# Computed Substitutions in a Minibinder Against a CheY-like Chemotaxis Protein

## The site and the starting interface

The surface considered here poses a mixed chemical problem. Greasy leucines lie close to several lysines and a glutamate, and a proline-containing loop runs alongside. A binder has to cover the nonpolar patches without stranding charges, and has to place its own acids and bases opposite partners of the other sign. The target is a CheY-like chemotaxis protein from Bacteroidota, and the binder is a minibinder of 63 residues. All structures and outcomes described below come from computation; none has been measured in an assay.

Target sequence: MENNEIKGNVSEGRTVLVAEDVESNFLLLKAIIGKMYNLLHAWNGKEAVEIYEQFQPDLILMDIKMPEMDGLEATRIIRKVSQEIPIIALTAFAFDDDRVKALEAGCNDYLTKPLSAPLLKETIAKYLV

Starting design: SLIYKPVIFELKIKNKEELEEVKRDLDDFVRDEGEDIKSAEILEIRKEGDDWIVTVRILKLVN

Folding the sequences together gives this model.
């Protein structure tokens, strides 16, 4: 069996879980980073937890405001079982209180909407070492 | 026949180089998604504070 993996043709299939309840927000993210990563999509915090448990993504983009279970609650649940997975909060609010809440729930970073494409790409790359 | 719906979102940019990056990302997205995405168009660019807000319309296949 030839060792093709040594020649640097390793699958780069890094997987990013996107928790977004609004289709336009998901399509925005897919347009910016879908060529770079395998995207999984959760429509709410409960699905985000379930998909995290089933597929073990490499990073989570977590919209904070979602129905049924919000992103802060989903983050806290995930942090009970993993302190290592990067979680980047997506929020419409840039106030210090919102940043503090995301960090206290266990997010590693946050991005404010409307998103900057280069900042989004840089932030994801920062956490996928 | 294929039926498409509009989907609209906003991005922020700081300058012309970032606008060109958005255009490339949208062109790649339309190309890579086949029939699922028919087009992506910039509808408006407006100034908000130190940033510019780009409004994009995508035509998304209804299934």

In the starting model, strand 1 of the binder lies along the target's leucines. V7 covers S24 and L27 of the target, while F9 and L11 both rest on L28. At one end of the strand, K5 forms a salt bridge with the target's E23. At the other, K12 touches P114 and S116, and its backbone hydrogen-bonds to the backbone of L115.

Helix 1 of the binder supplies most of the acids. E21 and D25 pair with the target's K121, D28 with K35 and E33 with K30. E18 and E21 also touch P118, and F29 sits against K30 and A31. From strand 3, K60 reaches L27.

## Strand 1 at E23 to L27, and strand 3

The first mutant carries V7F. V7 is a small nonpolar residue in contact with the target's S24 and L27. The substitution is predicted to weaken binding, so V7 stays. The larger F7 keeps both contacts and adds E23, and the binder's L11 now reaches L115, but the salt bridge between K5 and E23 disappears. Losing that charge pair is a plausible reason for the decline.

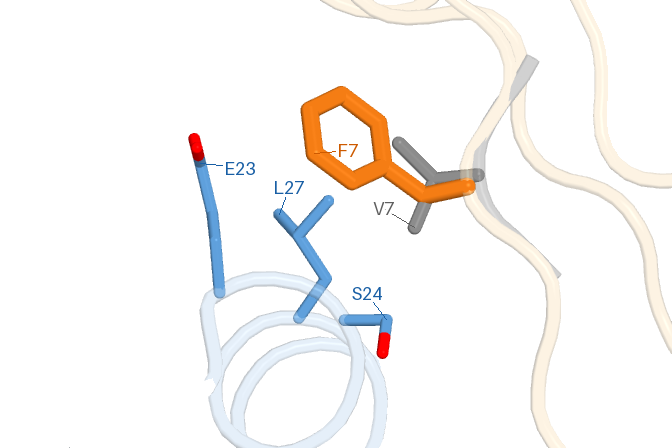
Close-up of V7F, with the old side chain in gray, the new one in orange and the target's E23, S24 and L27 in blue. Each close-up shows one of several predicted models, with close polar atoms joined by dashes; the text goes by what most predictions agree on, which may be fewer bonds.

The next mutant tests D51E in strand 3, where D51 has no steady contact with the target. The change is computed to be neutral, and the best design so far remains the starting one. E51 makes no steady contact either, although K12 now also touches L115. The substitution keeps the negative charge and adds only a little length, which probably explains why so little happens.

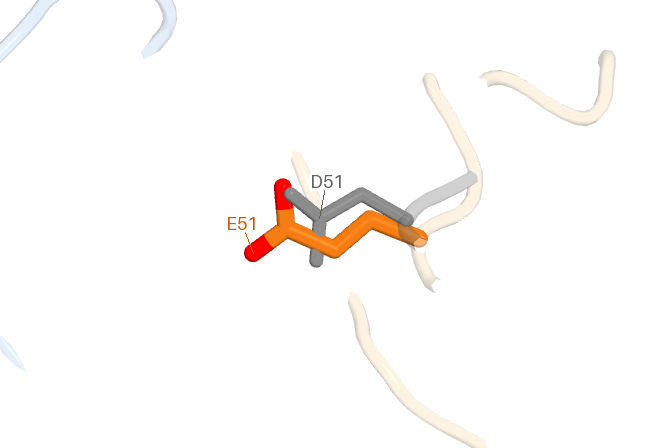
Close-up of D51E, with no target residue close enough to be drawn.

## The L28 contact and the K121 salt bridges

Here two substitutions arrive together, F9M in strand 1 and D25E in helix 1. F9 lies on the target's L28, and D25 pairs with K121. The double mutant is predicted to be severely damaging, and neither change is kept. The model cannot place the altered binder with confidence, so the new contacts cannot be read. Methionine gives up the aromatic ring, whereas glutamate keeps the acid's charge on a longer side chain; the result does not say which change matters more.

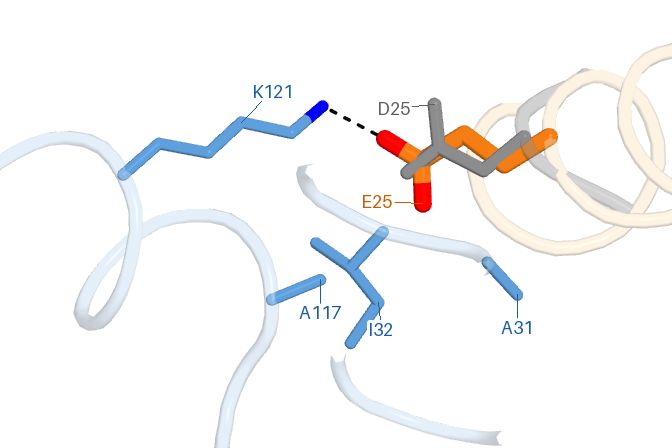
Close-up of D25E, with the target's A31, I32, A117 and K121.

E21L and K60Y are combined in the following mutant. E21, on helix 1, touches P118 and forms a salt bridge with K121, while K60, on strand 3, lies against L27. Against the best design so far, the modelled interface deteriorates sharply, and both original residues stay. L21 has no steady contact with the target. Y60 holds on to L27 and adds E23, and L11 gains L115, but K5 loses its salt bridge with E23. Removing an acid that faces a lysine is a likely contributor, though the pair of edits leaves its share unresolved.

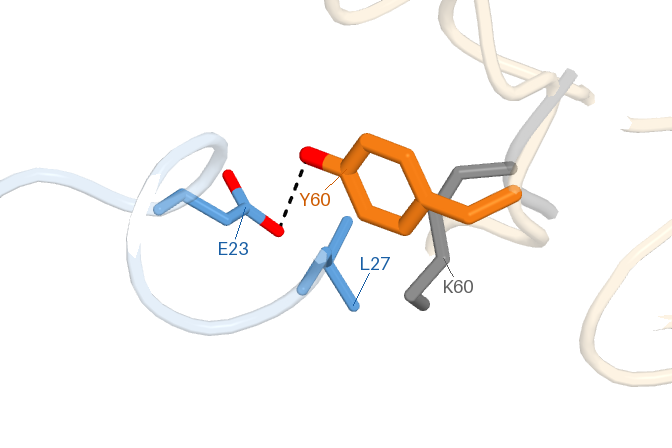
Close-up of K60Y, with the target's E23 and L27.

## The K30 patch and the leucine face

E33F and I53T come next. E33, on helix 1, forms a salt bridge with the target's K30, and I53, on strand 3, only grazes P114. Together the substitutions are expected to hurt binding, and the best design so far is unchanged. F33 now lies against K30 and G34, T53 has no steady contact, and K60 turns to E23, touching it and pairing with its charge. A large nonpolar ring may suit this lysine-bearing patch poorly, but I53T could also be responsible.

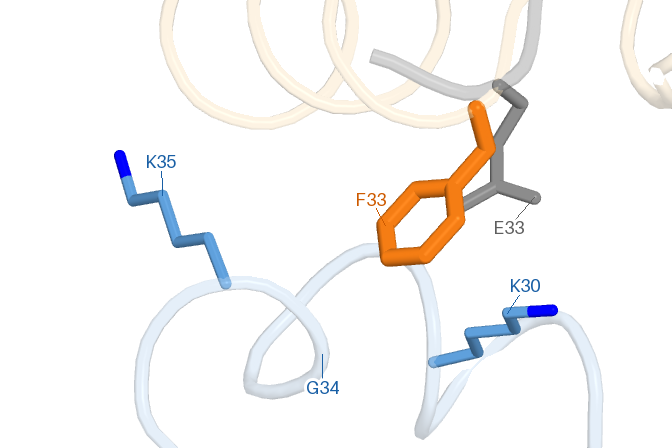
Close-up of E33F, with the target's K30, G34 and K35.

Another mutant changes two strand 1 residues that both rest on L28, through F9L and L11P. It is predicted to bind less well than the best design so far, which keeps F9 and L11. The contacts alone do not show why: L9 reaches S24, L27 and L28, P11 still touches L28, and I53 and I58 pick up P114 and L27 respectively. Proline generally fits poorly within a strand, which may offset these additions, but the loss of the aromatic ring at position 9 cannot be separated from it.

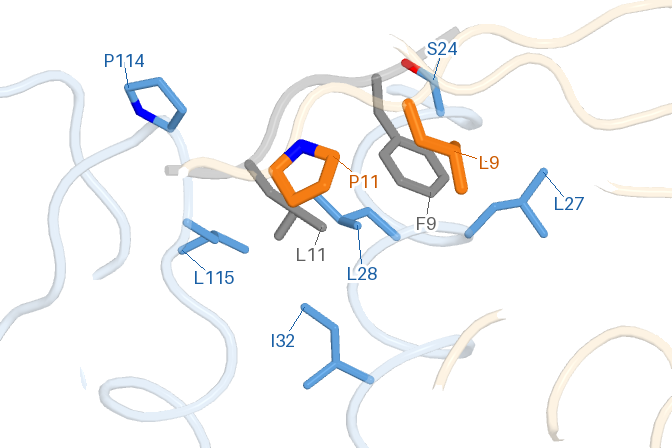
Close-up of F9L and L11P, with the target's S24, L27, L28, I32, P114 and L115.

F9Y then alters position 9 alone, where phenylalanine covers L28. The substitution is computed to be strongly unfavorable, and F9 remains in place. No trustworthy placement of the binder emerges, so the surroundings of Y9 are unknown. Tyrosine keeps the ring but adds a polar hydroxyl, which is probably unwelcome beside the leucines.

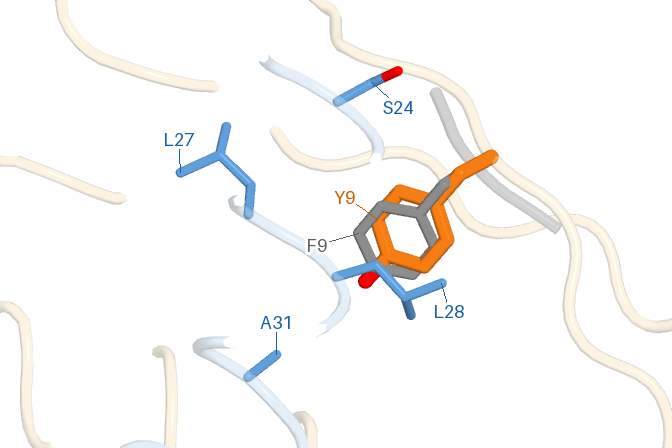
Close-up of F9Y, with the target's S24, L27, L28 and A31.

## The P114 to S116 loop and its neighbors

I8V and K12I are introduced together in strand 1. I8 makes only marginal contact with the target's S24. K12 touches P114 and S116, and its backbone bonds to that of L115. This mutant is predicted to strengthen binding, and V8 and I12 are both carried forward in the new best design so far. V8 still only skims S24, while I12 has the same listed contacts as the lysine it replaces, including the backbone hydrogen bond. The contacts therefore do not explain the gain, and neither substitution can claim it alone.

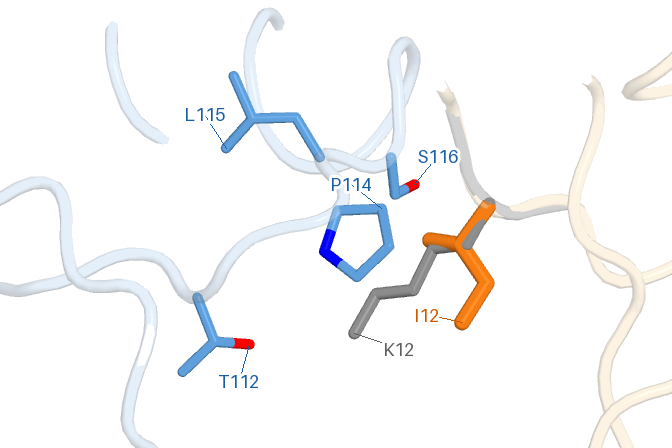
Close-up of K12I, with the target's T112, P114, L115 and S116.

K5R and F9I are then added to that design. K5 pairs with E23, and F9 covers L28. The combination is predicted to weaken binding, so K5 and F9 stay. R5 preserves the salt bridge, as its positive charge would suggest, and I9 touches S24 as well as L28. Loss of the aromatic ring is the more likely cause, although this mutant does not isolate it.

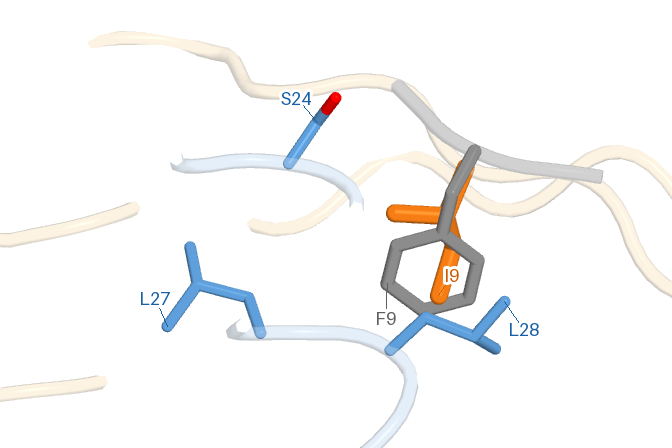
Close-up of F9I, with the target's S24, L27 and L28.

On helix 1, D25P and L26E are tried side by side. D25 forms a salt bridge with K121, and L26 makes slight contact with A31. Relative to the best design so far, the predicted loss of binding is large, and neither substitution is retained. The binder can no longer be positioned with confidence. Proline tends to disrupt a helix and here also removes a negative charge, so D25P is a reasonable suspect, but L26E may contribute too.

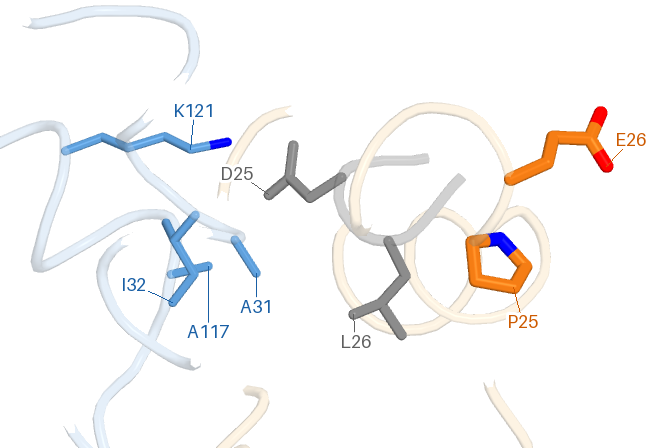
Close-up of D25P and L26E, laid onto the earlier design's pose, with the target's A31, I32, A117 and K121.

I12M and E33A make up another mutant. I12 lies against P114 and S116 and has its backbone hydrogen bond to L115, while E33 pairs with K30. The two changes are predicted to be tolerated, leaving affinity about where it was and the best design so far unaltered. M12 retains the backbone bond but loses the listed side-chain contacts, and A33 has no steady contact at all. Either these contacts carry little weight in the prediction, or the two substitutions offset each other.

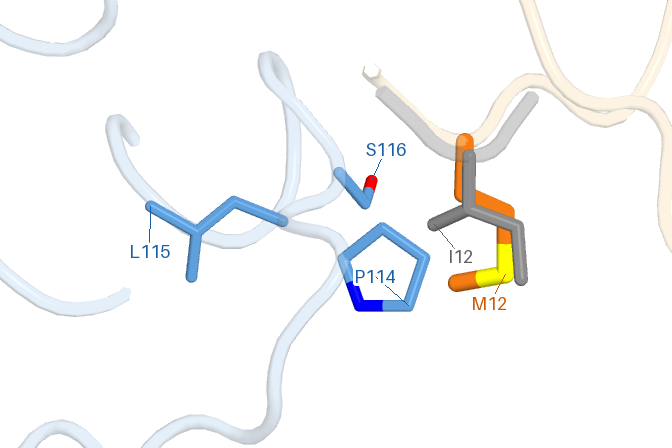
Close-up of I12M, with the target's P114, L115 and S116.

Position 12 changes again in the next mutant, which joins I12K to K5R. I12 holds the loop contacts just described, and K5 pairs with E23. The computed binding is essentially level with that of the best design so far, which keeps K5 and I12. R5 maintains the salt bridge, and K12 maintains every listed contact with P114, L115 and S116. The long lysine side chain can evidently lie along this loop in the model much as isoleucine does, which leaves the source of the earlier gain uncertain.

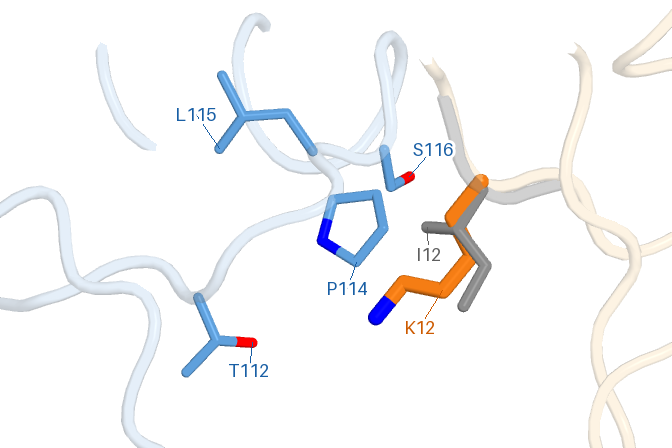
Close-up of I12K, with the target's T112, P114, L115 and S116.

## Strand 2, and helix 1 over K30 and A31

A40Y lies in strand 2, where A40 has no steady contact with the target. This single substitution is predicted to be advantageous, and Y40 joins V8 and I12 in the best design so far. Y40 does not make steady contact with the target either, so the interface offers no explanation. An indirect effect within the binder is possible, but the contacts cannot confirm it.

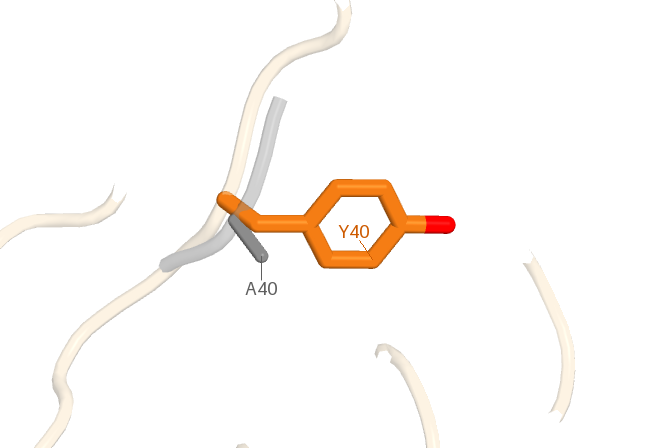
Close-up of A40Y, with no target residue close enough to be drawn.

The next mutant replaces F29, the helix 1 residue that rests on K30 and A31, with methionine. F29M is expected to hurt binding badly, and F29 stays. M29 actually touches one more residue, L27, alongside K30 and A31, and E33 also lies against K30, while L11 loses its contact with I32. The number of neighbors is thus a poor guide here; the flexible methionine may simply be a weak substitute for a flat aromatic ring.

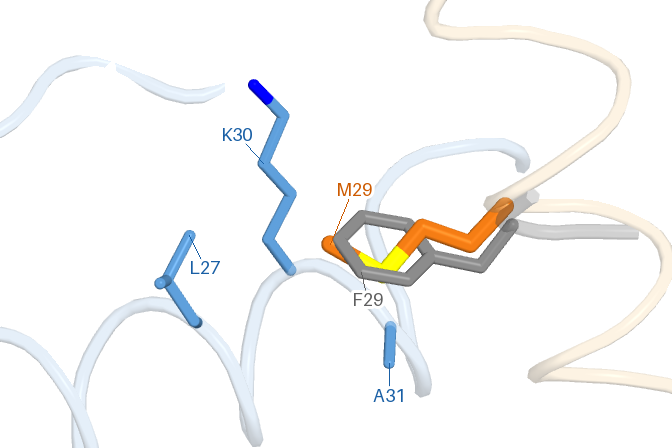
Close-up of F29M, with the target's L27, K30 and A31.

D25N and F29N place asparagine at two helix 1 positions at once. D25 pairs with K121, and F29 covers K30 and A31. The modelled interface deteriorates greatly compared with the best design so far, and both substitutions are dropped. The binder has no dependable placement from which to read contacts. One edit removes a charge that faces a lysine and the other puts a polar group in place of a ring; both are plausible causes, and they remain entangled.

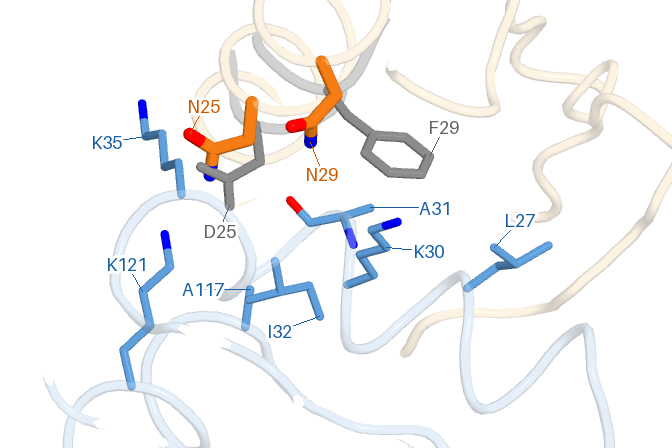
Close-up of D25N and F29N, laid onto the earlier design's pose, with the target's L27, K30, A31, I32, K35, A117 and K121.

E10M returns to strand 1, where E10 makes only marginal contact with L28, P114 and L115. The substitution leaves predicted binding about the same, and E10 is kept. M10 skims the same three residues. With so little contact before or after, exchanging an acid for a nonpolar side chain probably has little to act on.

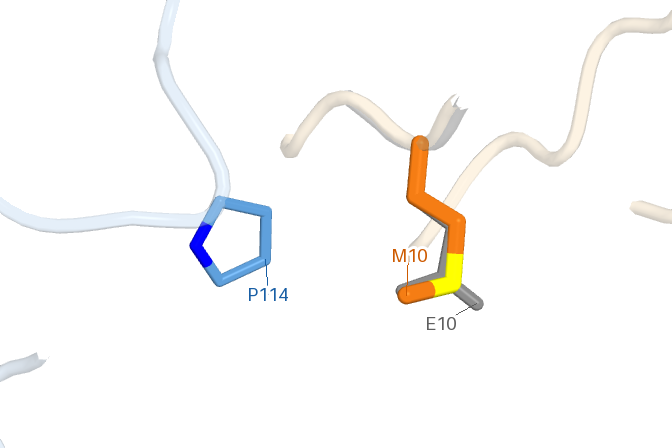
Close-up of E10M, with the target's P114.

F9Y reappears, now joined by E21D. F9 covers L28, and E21 touches P118 and pairs with K121. The double mutant is predicted to bind far less well than the best design so far, which retains both residues. Y9 still rests on L28, but D21 has no steady contact and L11 loses I32. Aspartate has the same charge as glutamate on a shorter side chain, which may be too short here. Since F9Y alone is already computed to be very damaging, any additional cost of E21D is unclear.

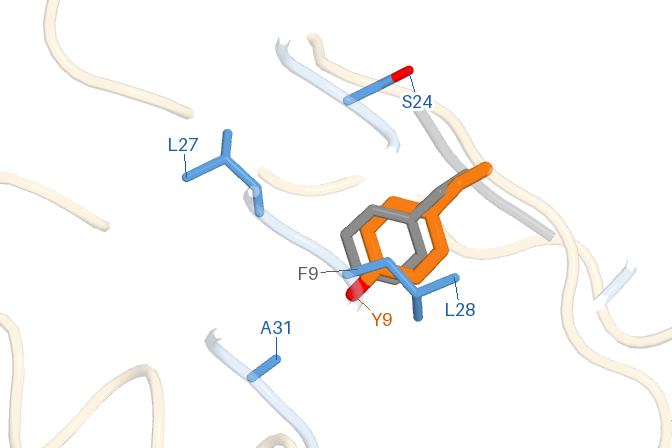
Close-up of F9Y, with the target's S24, L27, L28 and A31.

L26D and F29W alter neighboring stretches of helix 1. L26 brushes A31, and F29 lies on K30 and A31. Together they are computed to be highly unfavorable, and neither is carried forward. No reliable arrangement is found for the changed residues. Tryptophan is aromatic but bulkier than phenylalanine, and aspartate brings a charge to a nonpolar position, so either could be at fault.

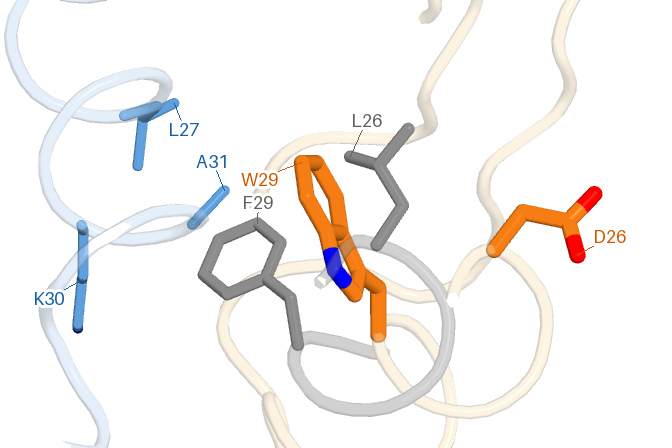
Close-up of F29W and L26D, laid onto the earlier design's pose, with the target's L27, K30 and A31.

F29V tests position 29 alone, again replacing the phenylalanine that covers K30 and A31. A large loss of binding is predicted, and F29 stays. The model gives no confident location for V29. Valine is nonpolar but much smaller and has no ring, so it probably cannot fill the same space.

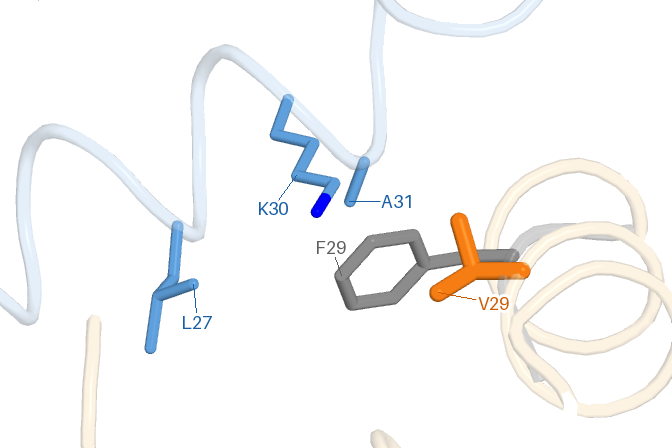
Close-up of F29V, with the target's L27, K30 and A31.

## The final complex

The best design overall is the starting sequence with I8V, K12I and A40Y. It is predicted to bind far more strongly than the starting design, and its interface is modelled with confidence. The salt bridges of K5, E21, D25, D28 and E33 are all present, as are the contacts of F9 and F29. L11 now reaches I32 as well as L28, and I58 joins K60 on L27.

Final design: SLIYKPVVFELIIKNKEELEEVKRDLDDFVRDEGEDIKSYEILEIRKEGDDWIVTVRILKLVN

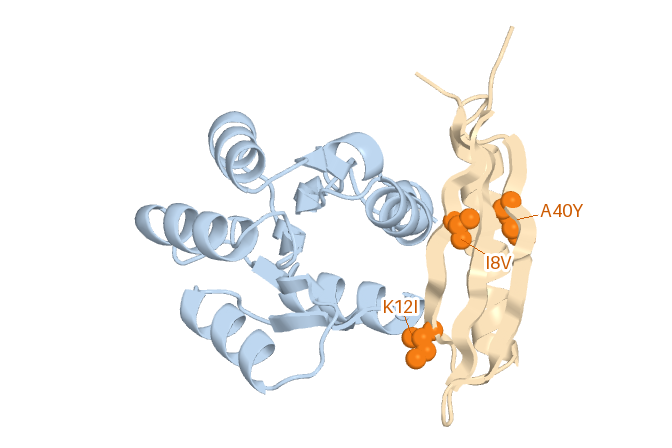
The whole final complex, with the target in pale blue, the binder in pale orange and the side chains that differ from the start shown as orange spheres.

## What this target wants from a binder

The predictions favor an aromatic, nonpolar side chain at binder positions 9 and 29. Phenylalanine at 9 covers the target's L28, and tyrosine alone is computed to be very costly there; leucine, isoleucine and methionine also accompany losses, though always with a second edit. Phenylalanine at 29 covers K30 and A31. Methionine and valine each fail there on their own in the model, while asparagine and tryptophan were tried only in company.

Opposite K121, the predictions favor keeping acids at 21 and 25. Every mutant that changes either one is predicted to lose heavily, even when the charge is kept, but each carries another substitution, so the lesson is probable rather than proven. Opposite E23, a positive charge at 5 appears suitable, and arginine preserves the salt bridge. At 7, valine is favored over phenylalanine.

Other positions look more forgiving. Position 12 accepts isoleucine, methionine or lysine beside the P114 to S116 loop, position 10 accepts methionine, and the salt bridge from 33 to K30 may be dispensable, since alanine is tolerated there alongside I12M. Tyrosine at 40 is favored despite lacking a steady target contact.

What the predictions advise against is polarity on the leucine face, loss of the ring at 29, and proline or new charges in the middle of helix 1, with the last two known only from combined edits. They also caution against counting contacts: several mutants gain neighbors and are still expected to bind less well.